# Substitutions in a minibinder against the PH domain of interactor protein for cytohesin exchange factors 1

The target is the pleckstrin homology (PH) domain of human interactor protein for cytohesin exchange factors 1. The site combines a short helical segment bearing a phenylalanine and a leucine, parts of the nearby strands, and a lysine-rich loop.

Target sequence: HADCQGWLYKKKEKGSFLSNKWKKFWVILKGSSLYWYSNQMAEKADGFVNLPDFTVERASECKKKHAFKISHPQIKTFYFAAENVQEMNVWLNKLGSAVI

Starting design, a helical minibinder of 93 residues: MSEELKEAVSLLLKVLELKARQEGMTREEILRDNLLNQWDEDLAEKKVERIDNEEDFTKLVKEVVEEEFKNFGKEVLEDIRVDYKIYEERERQ

Predicted starting complex, target first:
Amino acid sequence: HADCQGWLYKKKEKGSFLSNKWKKFWVILKGSSLYWYSNQMAEKADGFVNLPDFTVERASECKKKHAFKISHPQIKTFYFAAENVQEMNVWLNKLGSAVI
Amino acid sequence: MSEELKEAVSLLLKVLELKARQEGMTREEILRDNLLNQWDEDLAEKKVERIDNEEDFTKLVKEVVEEEFKNFGKEVLEDIRVDYKIYEERERQ
């Protein structure tokens, strides 16, 4: 049972400058873990991260609208973007609780 | 401006030229498509609409590279080098 789920853009970590860097994933927050899937029907996640000790904040460095990030100094930073401000705020609130 | 930033701008201009020629597109179309993915669509459209000449195009390329360098550093240059290797090698074949 997901605490939060929906479509988000996620920034790819590797590639070239001209490749598309933002891809849409179905993202699920369950407990303290965040999962992302190619689509809603995928059986296996493309990736996941355990959220305790991450920080969550808006990603003002991104020119993509409604961008936010989760960061851990010993793991890395993951960038996401929502379709609108309302969805971004929901994710920020839910992720903010999940990283404690 | 750092030497790496200057190199990135110069190299991206070359990559845009190569890709445009090889794919039958304009440099402006390639840059526009990239910005629509990486930036807010309204912001990207506004920036591209202001291109009237080569000086405007070069200025926008500089602006794009500067923004990315500010936030992501030397990785930006490495990403552009990946593009350059791809398109430069195709040109020689």
């Amino acid at each position: 049972h997901a605490d939060c789920q929906g479509w988000l853009y996620k920034k790819k970590e590797k590639g070239s400058f001209l490749s598309n860097k933002w891809k849409k994933f179905w993202v699920i927050l369950k407990g303290s873990s965040l999962y992302w899937y190619s689509n809603q029907m995928a059986e296996k996640a493309d990736g996941f991260v355990n959220l305790p000790d991450f920080t969550v904040e808006r990603a003002s460095e991104c020119k993509k609208k409604h961008a936010f990030k989760i960061s851990h100094p010993q793991i890395k930073t993951f960038y996401f973007a929502a379709e609108n401000v309302q969805e971004m705020n929901v994710w920020l609130n839910k992720l903010g609780s999940a990283v404690i | 401006m750092s030497e790496e930033l200057k190199e990135a701008v110069s190299l991206l201009l070359k990559v845009l030229e190569l890709k445009a020629r090889q794919e039958g597109m304009t440099r402006e179309e390639i840059l526009r498509d990239n910005l629509l993915n990486q930036w807010d669509e309204d912001l990207a459209e506004k920036k591209v609409e202001r291109i009237d000449n080569e000086e405007d195009f070069t200025k926008l390329v500089k602006e794009v590279v500067e923004e990315e360098f500010k936030n992501f550093g030397k990785e930006v240059l490495e990403d552009i080098r990946v593009d350059y290797k791809i398109y430069e090698e195709r040109e020689r074949q």

On the target, the site comprises the stretch from Gly15 to Trp22, which includes Phe17 and Leu18, the loop from Glu61 to Lys65, and the strand residues Lys11 and Tyr79. All structures and binding effects described here are computed and would need confirming by experiment. Each variant is built on and compared with the reference, the best design up to that point.

## Helices 2 and 5 and the edge of helix 3

Once Q38F/V82L is in the sequence, affinity is predicted to be lower. In the starting design, binder Gln38 hydrogen-bonds to the backbone of target Phe17 and lies against target Lys21, while binder Val82 rests on target Ser16. The variant cannot be placed reliably on the target. A phenyl ring cannot supply the glutamine's hydrogen bond, but either substitution could be responsible.

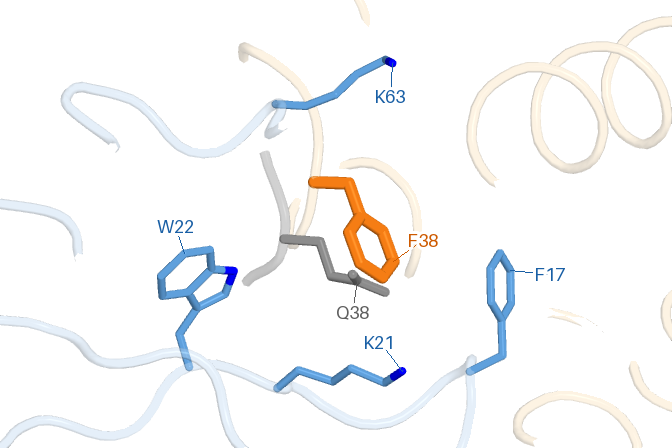
Q38F near target Phe17, Lys21, Trp22 and Lys63, with the old side chain in gray, the new one in orange and target residues in blue. Here and below, any dashes link polar atoms that lie close in one sampled model; only those that persist from model to model count as bonds in the text.

Once D83Y is made, the binder is expected to grip the target far more loosely than the reference does. Binder Asp83, on helix 5, hydrogen-bonds to target Ser16 and to the backbone of Phe17 and Leu18. A small carboxylate is well suited to accepting bonds from backbone amides at the start of a helix. Tyrosine probably cannot reproduce that arrangement, and no dependable bound structure emerges.

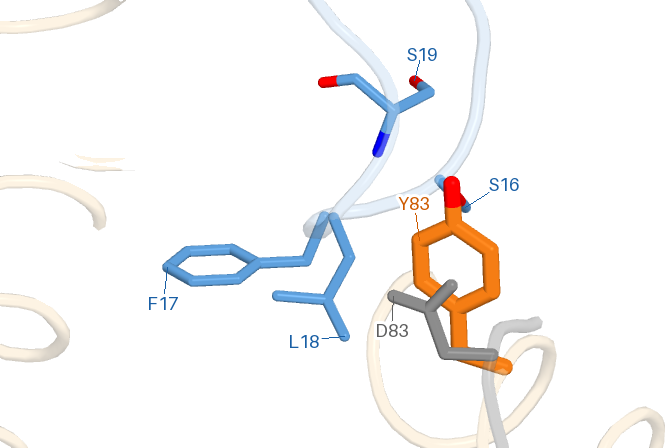
D83Y, superimposed on the reference pose, with target Ser16, Phe17, Leu18 and Ser19.

N37Y weakens predicted binding. Binder Asn37, on helix 2, touches target Asn20, hydrogen-bonds to the backbone of target Lys21 and Trp22, and bonds through its own backbone to target Lys64. The variant's binding mode is uncertain, but a large ring plausibly fits poorly where a short amide approaches the target's main chain.

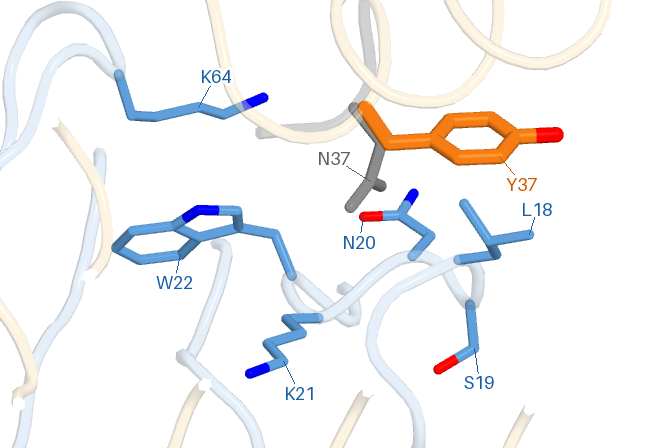
N37Y with target residues Leu18 to Trp22 and Lys64.

D42T leaves the design a weaker binder in the prediction. Binder Asp42, on helix 3, only grazes target Lys65, and the variant has no well-defined position on the target. So slight a contact does not explain the loss, although removing a negative charge near a lysine-rich loop may contribute. The starting design remains the reference.

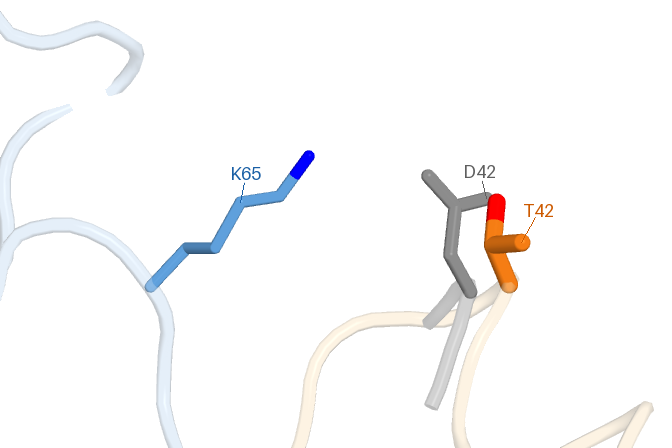
D42T, overlaid on the reference pose, beside target Lys65.

With D79G/E91A in the sequence, computed affinity is higher. Binder Asp79 lies against target Ser16 and Phe17 and forms a salt bridge with target Lys21. Glycine gives up these contacts but keeps the bond between its backbone and that of Phe17. Elsewhere, binder Glu68 gains a salt bridge with target Lys11, and binder Phe72 settles against the same lysine. Binder position 91 has no persistent target contact before or after. Removing a side chain may let the helices seat differently, but neither substitution is tested alone. Both are carried forward.

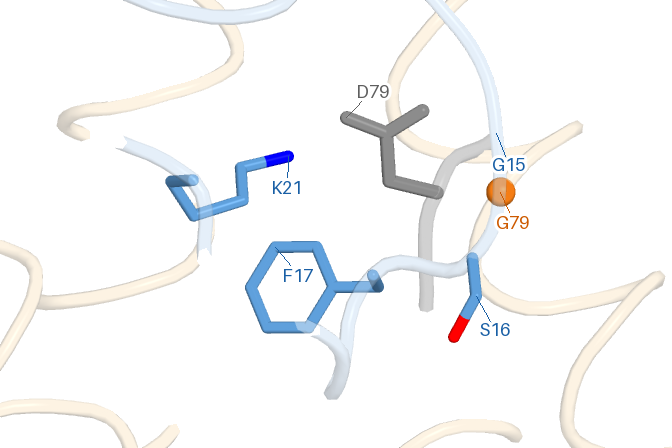
D79G with target Gly15, Ser16, Phe17 and Lys21.

## The lysine-rich loop and neighboring surface

Once E67D is made, the binder is predicted to hold the target more tightly than the reference does. In the reference, binder Glu67 on helix 4 rests against target Lys63 without the salt bridge it has in the starting design. Aspartate forms that bridge. The charge is the same, so the shorter side chain may simply position it better. E67D is retained.

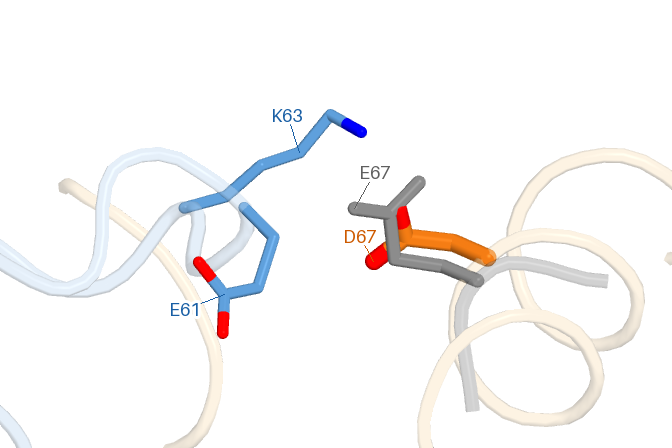
E67D beside target Glu61 and Lys63.

D40W weakens binding in the model. Binder Asp40, in the loop after helix 2, bonds backbone to backbone with target Lys63 and touches target Lys65. Tryptophan keeps both contacts and adds packing against Lys63, while binder Asn37 and Gln38 also gain interactions. However, binder Leu16 and Asn34 lose contact with target Leu18, and Asn34 loses its bond to the target Phe17 backbone. These losses, perhaps with the removal of a negative charge, appear to outweigh the gains.

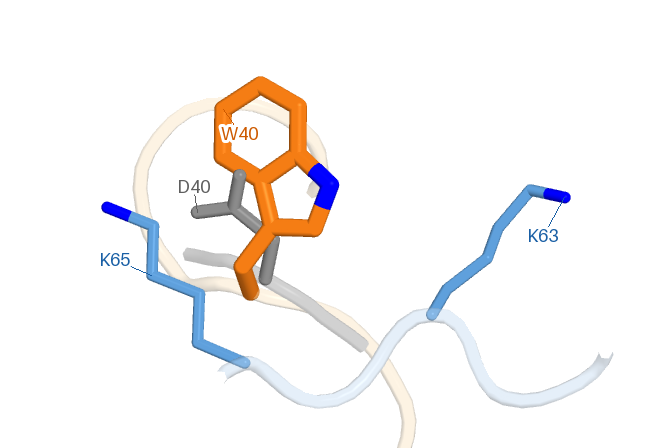
D40W with target Lys63 and Lys65.

V76T leaves the design about as good a predicted binder as before. Binder Val76, on helix 5, lies against target Phe17, and so does threonine. The two side chains share a branched shape and similar size, which may be why the added hydroxyl is tolerated. The reference keeps valine.

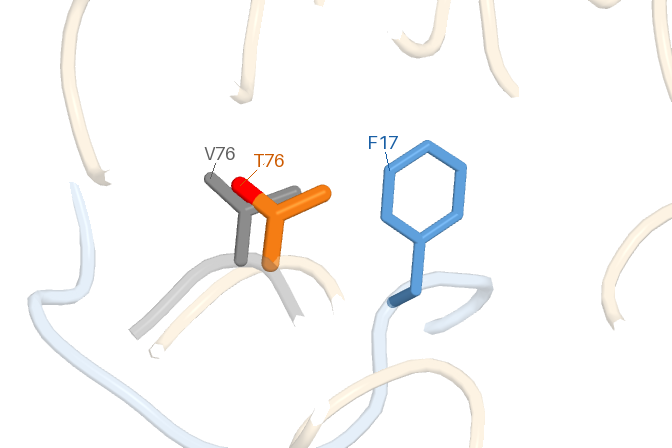
V76T next to target Phe17.

Once N71R is in the sequence, affinity is expected to be higher. In the reference, binder Asn71 on helix 4 touches only target Glu61. Arginine hydrogen-bonds to the Glu61 backbone and extends its packing to target Cys62 and Tyr79. No salt bridge is seen, so the benefit more likely comes from reach than from charge pairing. This variant becomes the reference.

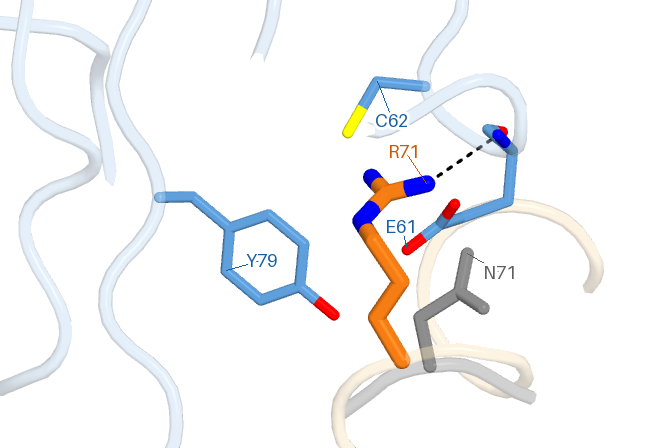
N71R with target Glu61, Cys62 and Tyr79.

## Helices 1 and 2

Once Q38N is made, the modelled binder grips the target far more loosely than the reference does. Binder Gln38 now hydrogen-bonds to target Lys11. Asparagine, shorter by a methylene group, instead lies against target Lys21 and bonds to its backbone. Binder Glu68 also gains contact with that lysine, but binder Asn37 loses its packing on target Trp22 and its hydrogen bonds with Trp22 and Lys64. The shorter amide seems to find a new partner at its neighbor's expense.

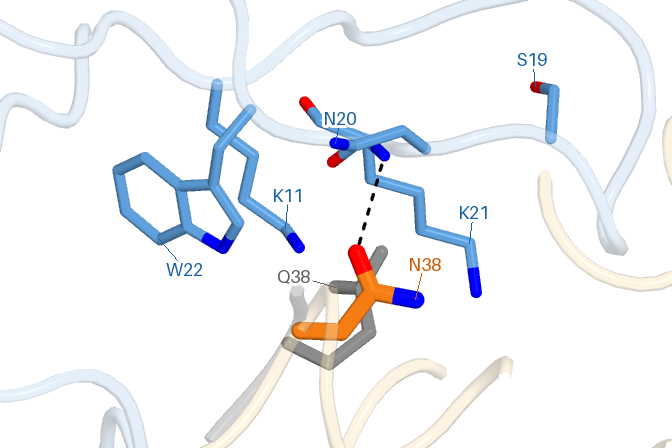
Q38N with target Lys11 and residues Ser19 to Trp22.

K14E has essentially no effect on predicted binding. Neither lysine nor glutamate at this position on binder helix 1 makes lasting contact with the target. Although the site is rich in lysine, negative charge added away from it brings no evident benefit here, and the substitution is not kept.

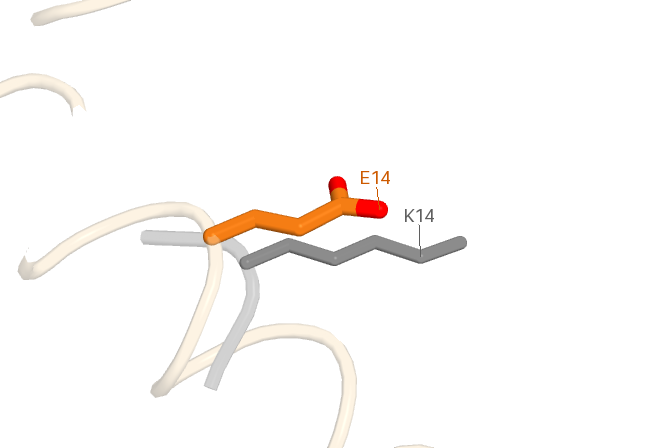
K14E, with no target residue near enough to be drawn.

N34F makes the design a stronger binder by computation. In the reference, binder Asn34 on helix 2 only brushes target Phe17 and Leu18, whereas phenylalanine packs against both. The likely gain is better burial of these hydrophobic side chains, at little cost because the amide is no longer making its original hydrogen bond. N34F joins the reference.

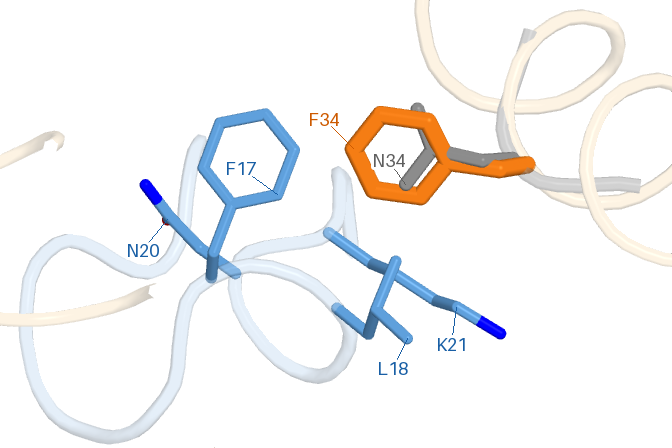
N34F with target Phe17, Leu18, Asn20 and Lys21.

Once Q38N is placed in this updated sequence, predicted affinity is much lower. Binder Gln38 bonds to target Lys11 and the Asn20 backbone, while asparagine turns to the backbone of target Ser19 and Lys21. Binder Asn37 shifts onto target Asn20, losing its packing on Lys21 and Trp22 and its bond to the Trp22 backbone. Binder Leu16 gains contact with target Leu18, and binder Arg71 comes near the like charge of target Lys63. Both Q38N variants separate binder Asn37 from target Trp22, which suggests a shared cause.

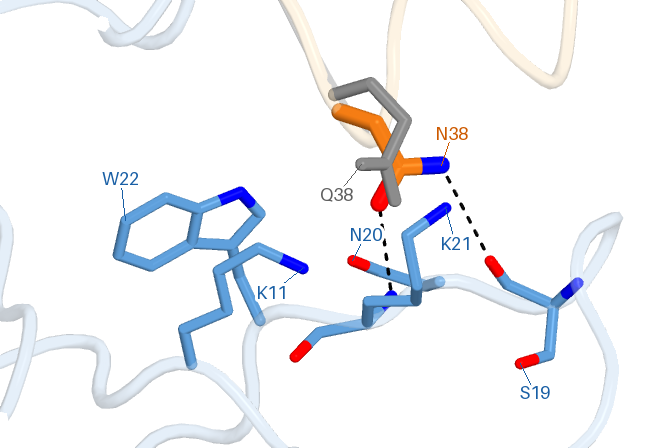
Q38N with target Lys11, Ser19, Asn20, Lys21 and Trp22.

## Around the target's helical segment and outside the contact surface

Once F69M/V82I is made, the binder is expected to hold the target more loosely than the reference does. Binder position 69, on helix 4, has no stable target contact as either phenylalanine or methionine. Binder Val82 touches target Ser16, and isoleucine reaches target Gly15 as well. These contacts do not account for the decline.

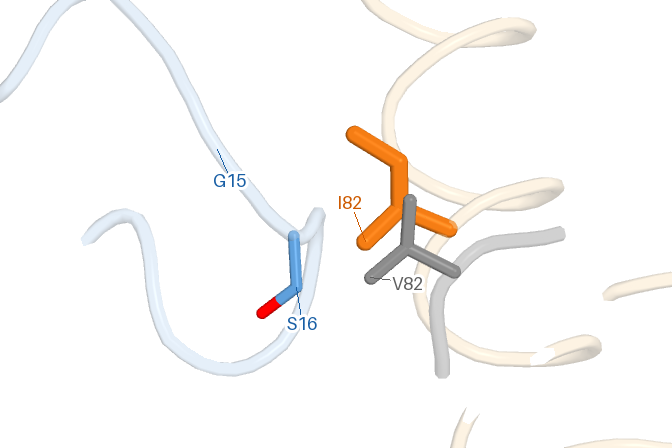
V82I in the F69M/V82I variant, with target Gly15 and Ser16.

V82I alone has no appreciable effect on computed binding. Isoleucine rests on target Ser16 as valine does, and the reference keeps valine. The loss in the preceding variant therefore points to F69M, alone or in combination with V82I. Binder Phe69 may support the binder's own fold, although the target contacts cannot establish this.

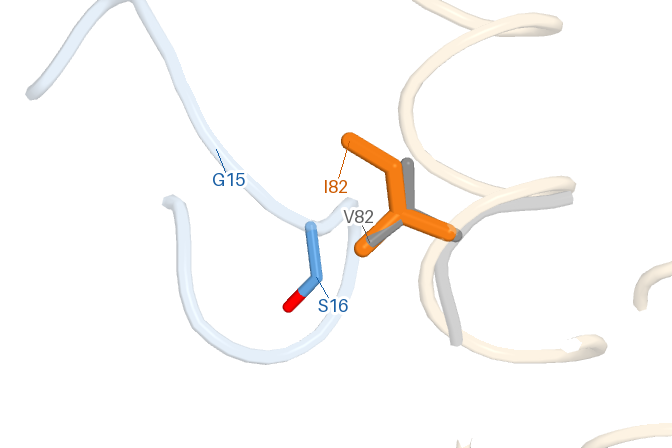
V82I alone, beside target Gly15 and Ser16.

I30V leaves the design a roughly equal binder in the prediction. Binder Ile30, on helix 2, touches target Leu18 in the starting design but has no consistent contact in the current reference, and valine has none either. Trimming a side chain that no longer engages the target appears to cost little. The substitution is not carried forward.

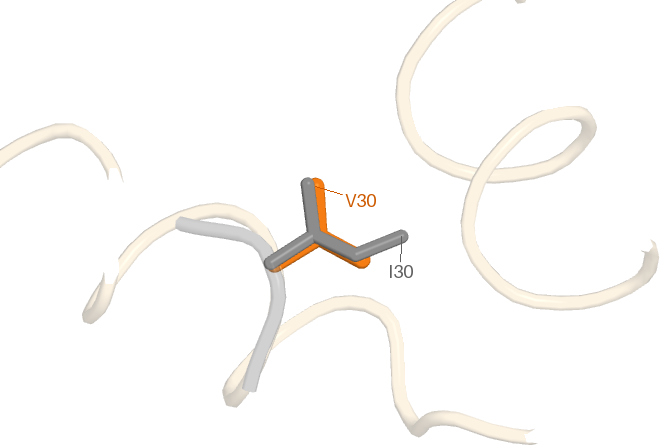
I30V, with no target residue within drawing distance.

With N37Y/D83L in the sequence, affinity is predicted to be far lower. In the reference, binder Asn37 lies against target Lys21 and Trp22 and hydrogen-bonds to the Trp22 backbone, while binder Asp83 bonds to target Ser16, Phe17 and Leu18. Leucine has no polar group to replace the carboxylate, and tyrosine is much bulkier than asparagine. The variant yields no trustworthy complex. The loss agrees with the earlier results at both positions but cannot be apportioned between them.

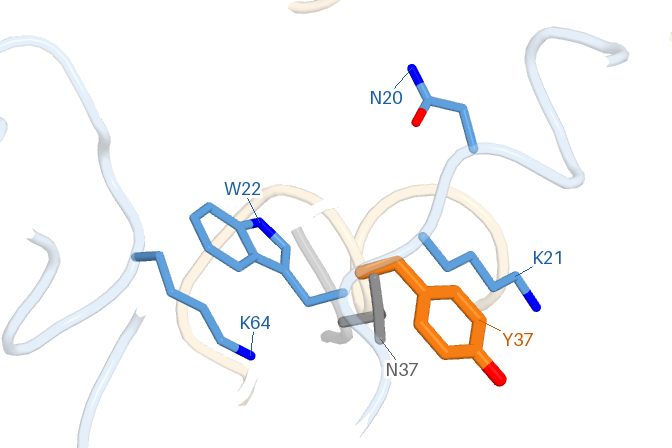
N37Y in the N37Y/D83L variant, superimposed on the reference pose, with target Asn20, Lys21, Trp22 and Lys64.

Once D83H is made, the binder is predicted to grip the target much more loosely than the reference does. Histidine can form hydrogen bonds, but its ring is larger than the carboxylate of binder Asp83 and lacks the negative charge. Its contacts are unknown because the variant's placement is unreliable. As with tyrosine and leucine, the probable difficulty is a failure to engage target Ser16 and the backbone of Phe17 and Leu18 together.

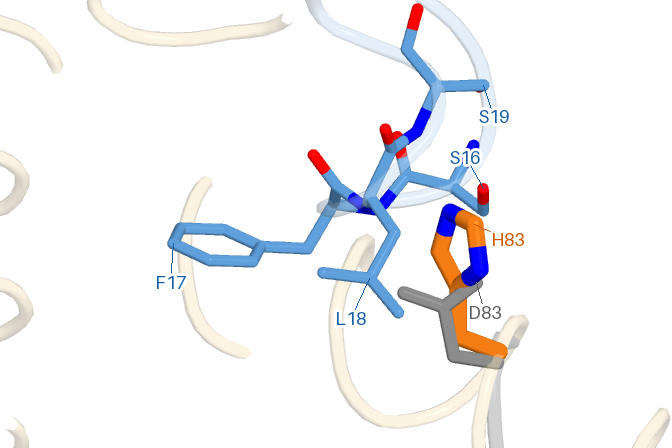
D83H, overlaid on the reference pose, with target Ser16, Phe17, Leu18 and Ser19.

## The interface as a whole

The best design carries N34F/E67D/N71R/D79G/E91A. It is predicted to bind far better than the starting design, and its interface is modelled with confidence.

Final sequence: MSEELKEAVSLLLKVLELKARQEGMTREEILRDFLLNQWDEDLAEKKVERIDNEEDFTKLVKEVVEDEFKRFGKEVLEGIRVDYKIYEERARQ

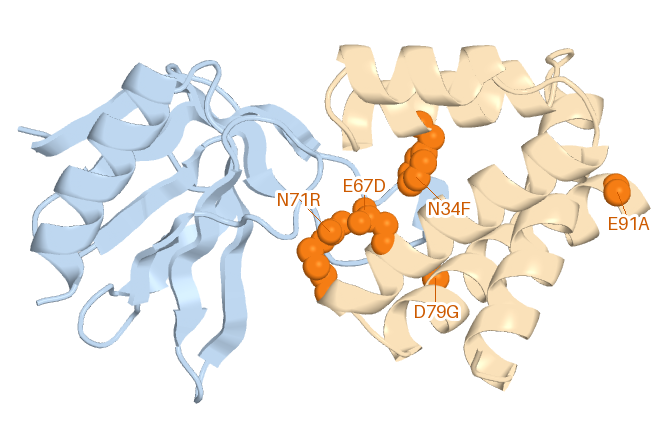
The final complex, with the target in pale blue, the binder in pale orange and side chains that differ from the start as orange spheres.

The predictions favor a hydrophobic cradle for target Phe17 and Leu18. Binder Phe34 covers both, and binder Leu12, Val76 and Ile80 surround Phe17. Similarly shaped replacements are tolerated at binder positions 76 and 82, without gain. Binder Gly79 keeps a backbone bond to target Phe17 with no side chain, although its advantage is seen only together with E91A.

Beside this cradle, the predictions favor polar side chains of a particular length. These are binder Asp83 for target Ser16 and the adjoining backbone, binder Asn37 for the target Trp22 backbone, and binder Gln38 for target Lys11 and Asn20. Every variant that alters one of them is predicted to bind more weakly.

Toward the target's lysines, the preferred surface is largely acidic, with aspartate at binder positions 40, 42 and 67. In the final model, binder Glu68 pairs with target Lys11, and the salt bridge to target Lys63 comes from binder Glu63, while binder Asp67 simply rests against that lysine. Arginine is favored at binder position 71, apparently for its reach across target Glu61, Cys62 and Tyr79, even though it lies near the like charge of target Lys11.

The predictions argue against bulky rings at binder positions 37, 40 and 83, against shortening binder Gln38, and probably against replacing binder Phe69. They favor new contacts that leave the existing backbone hydrogen bonds and hydrophobic packing in place.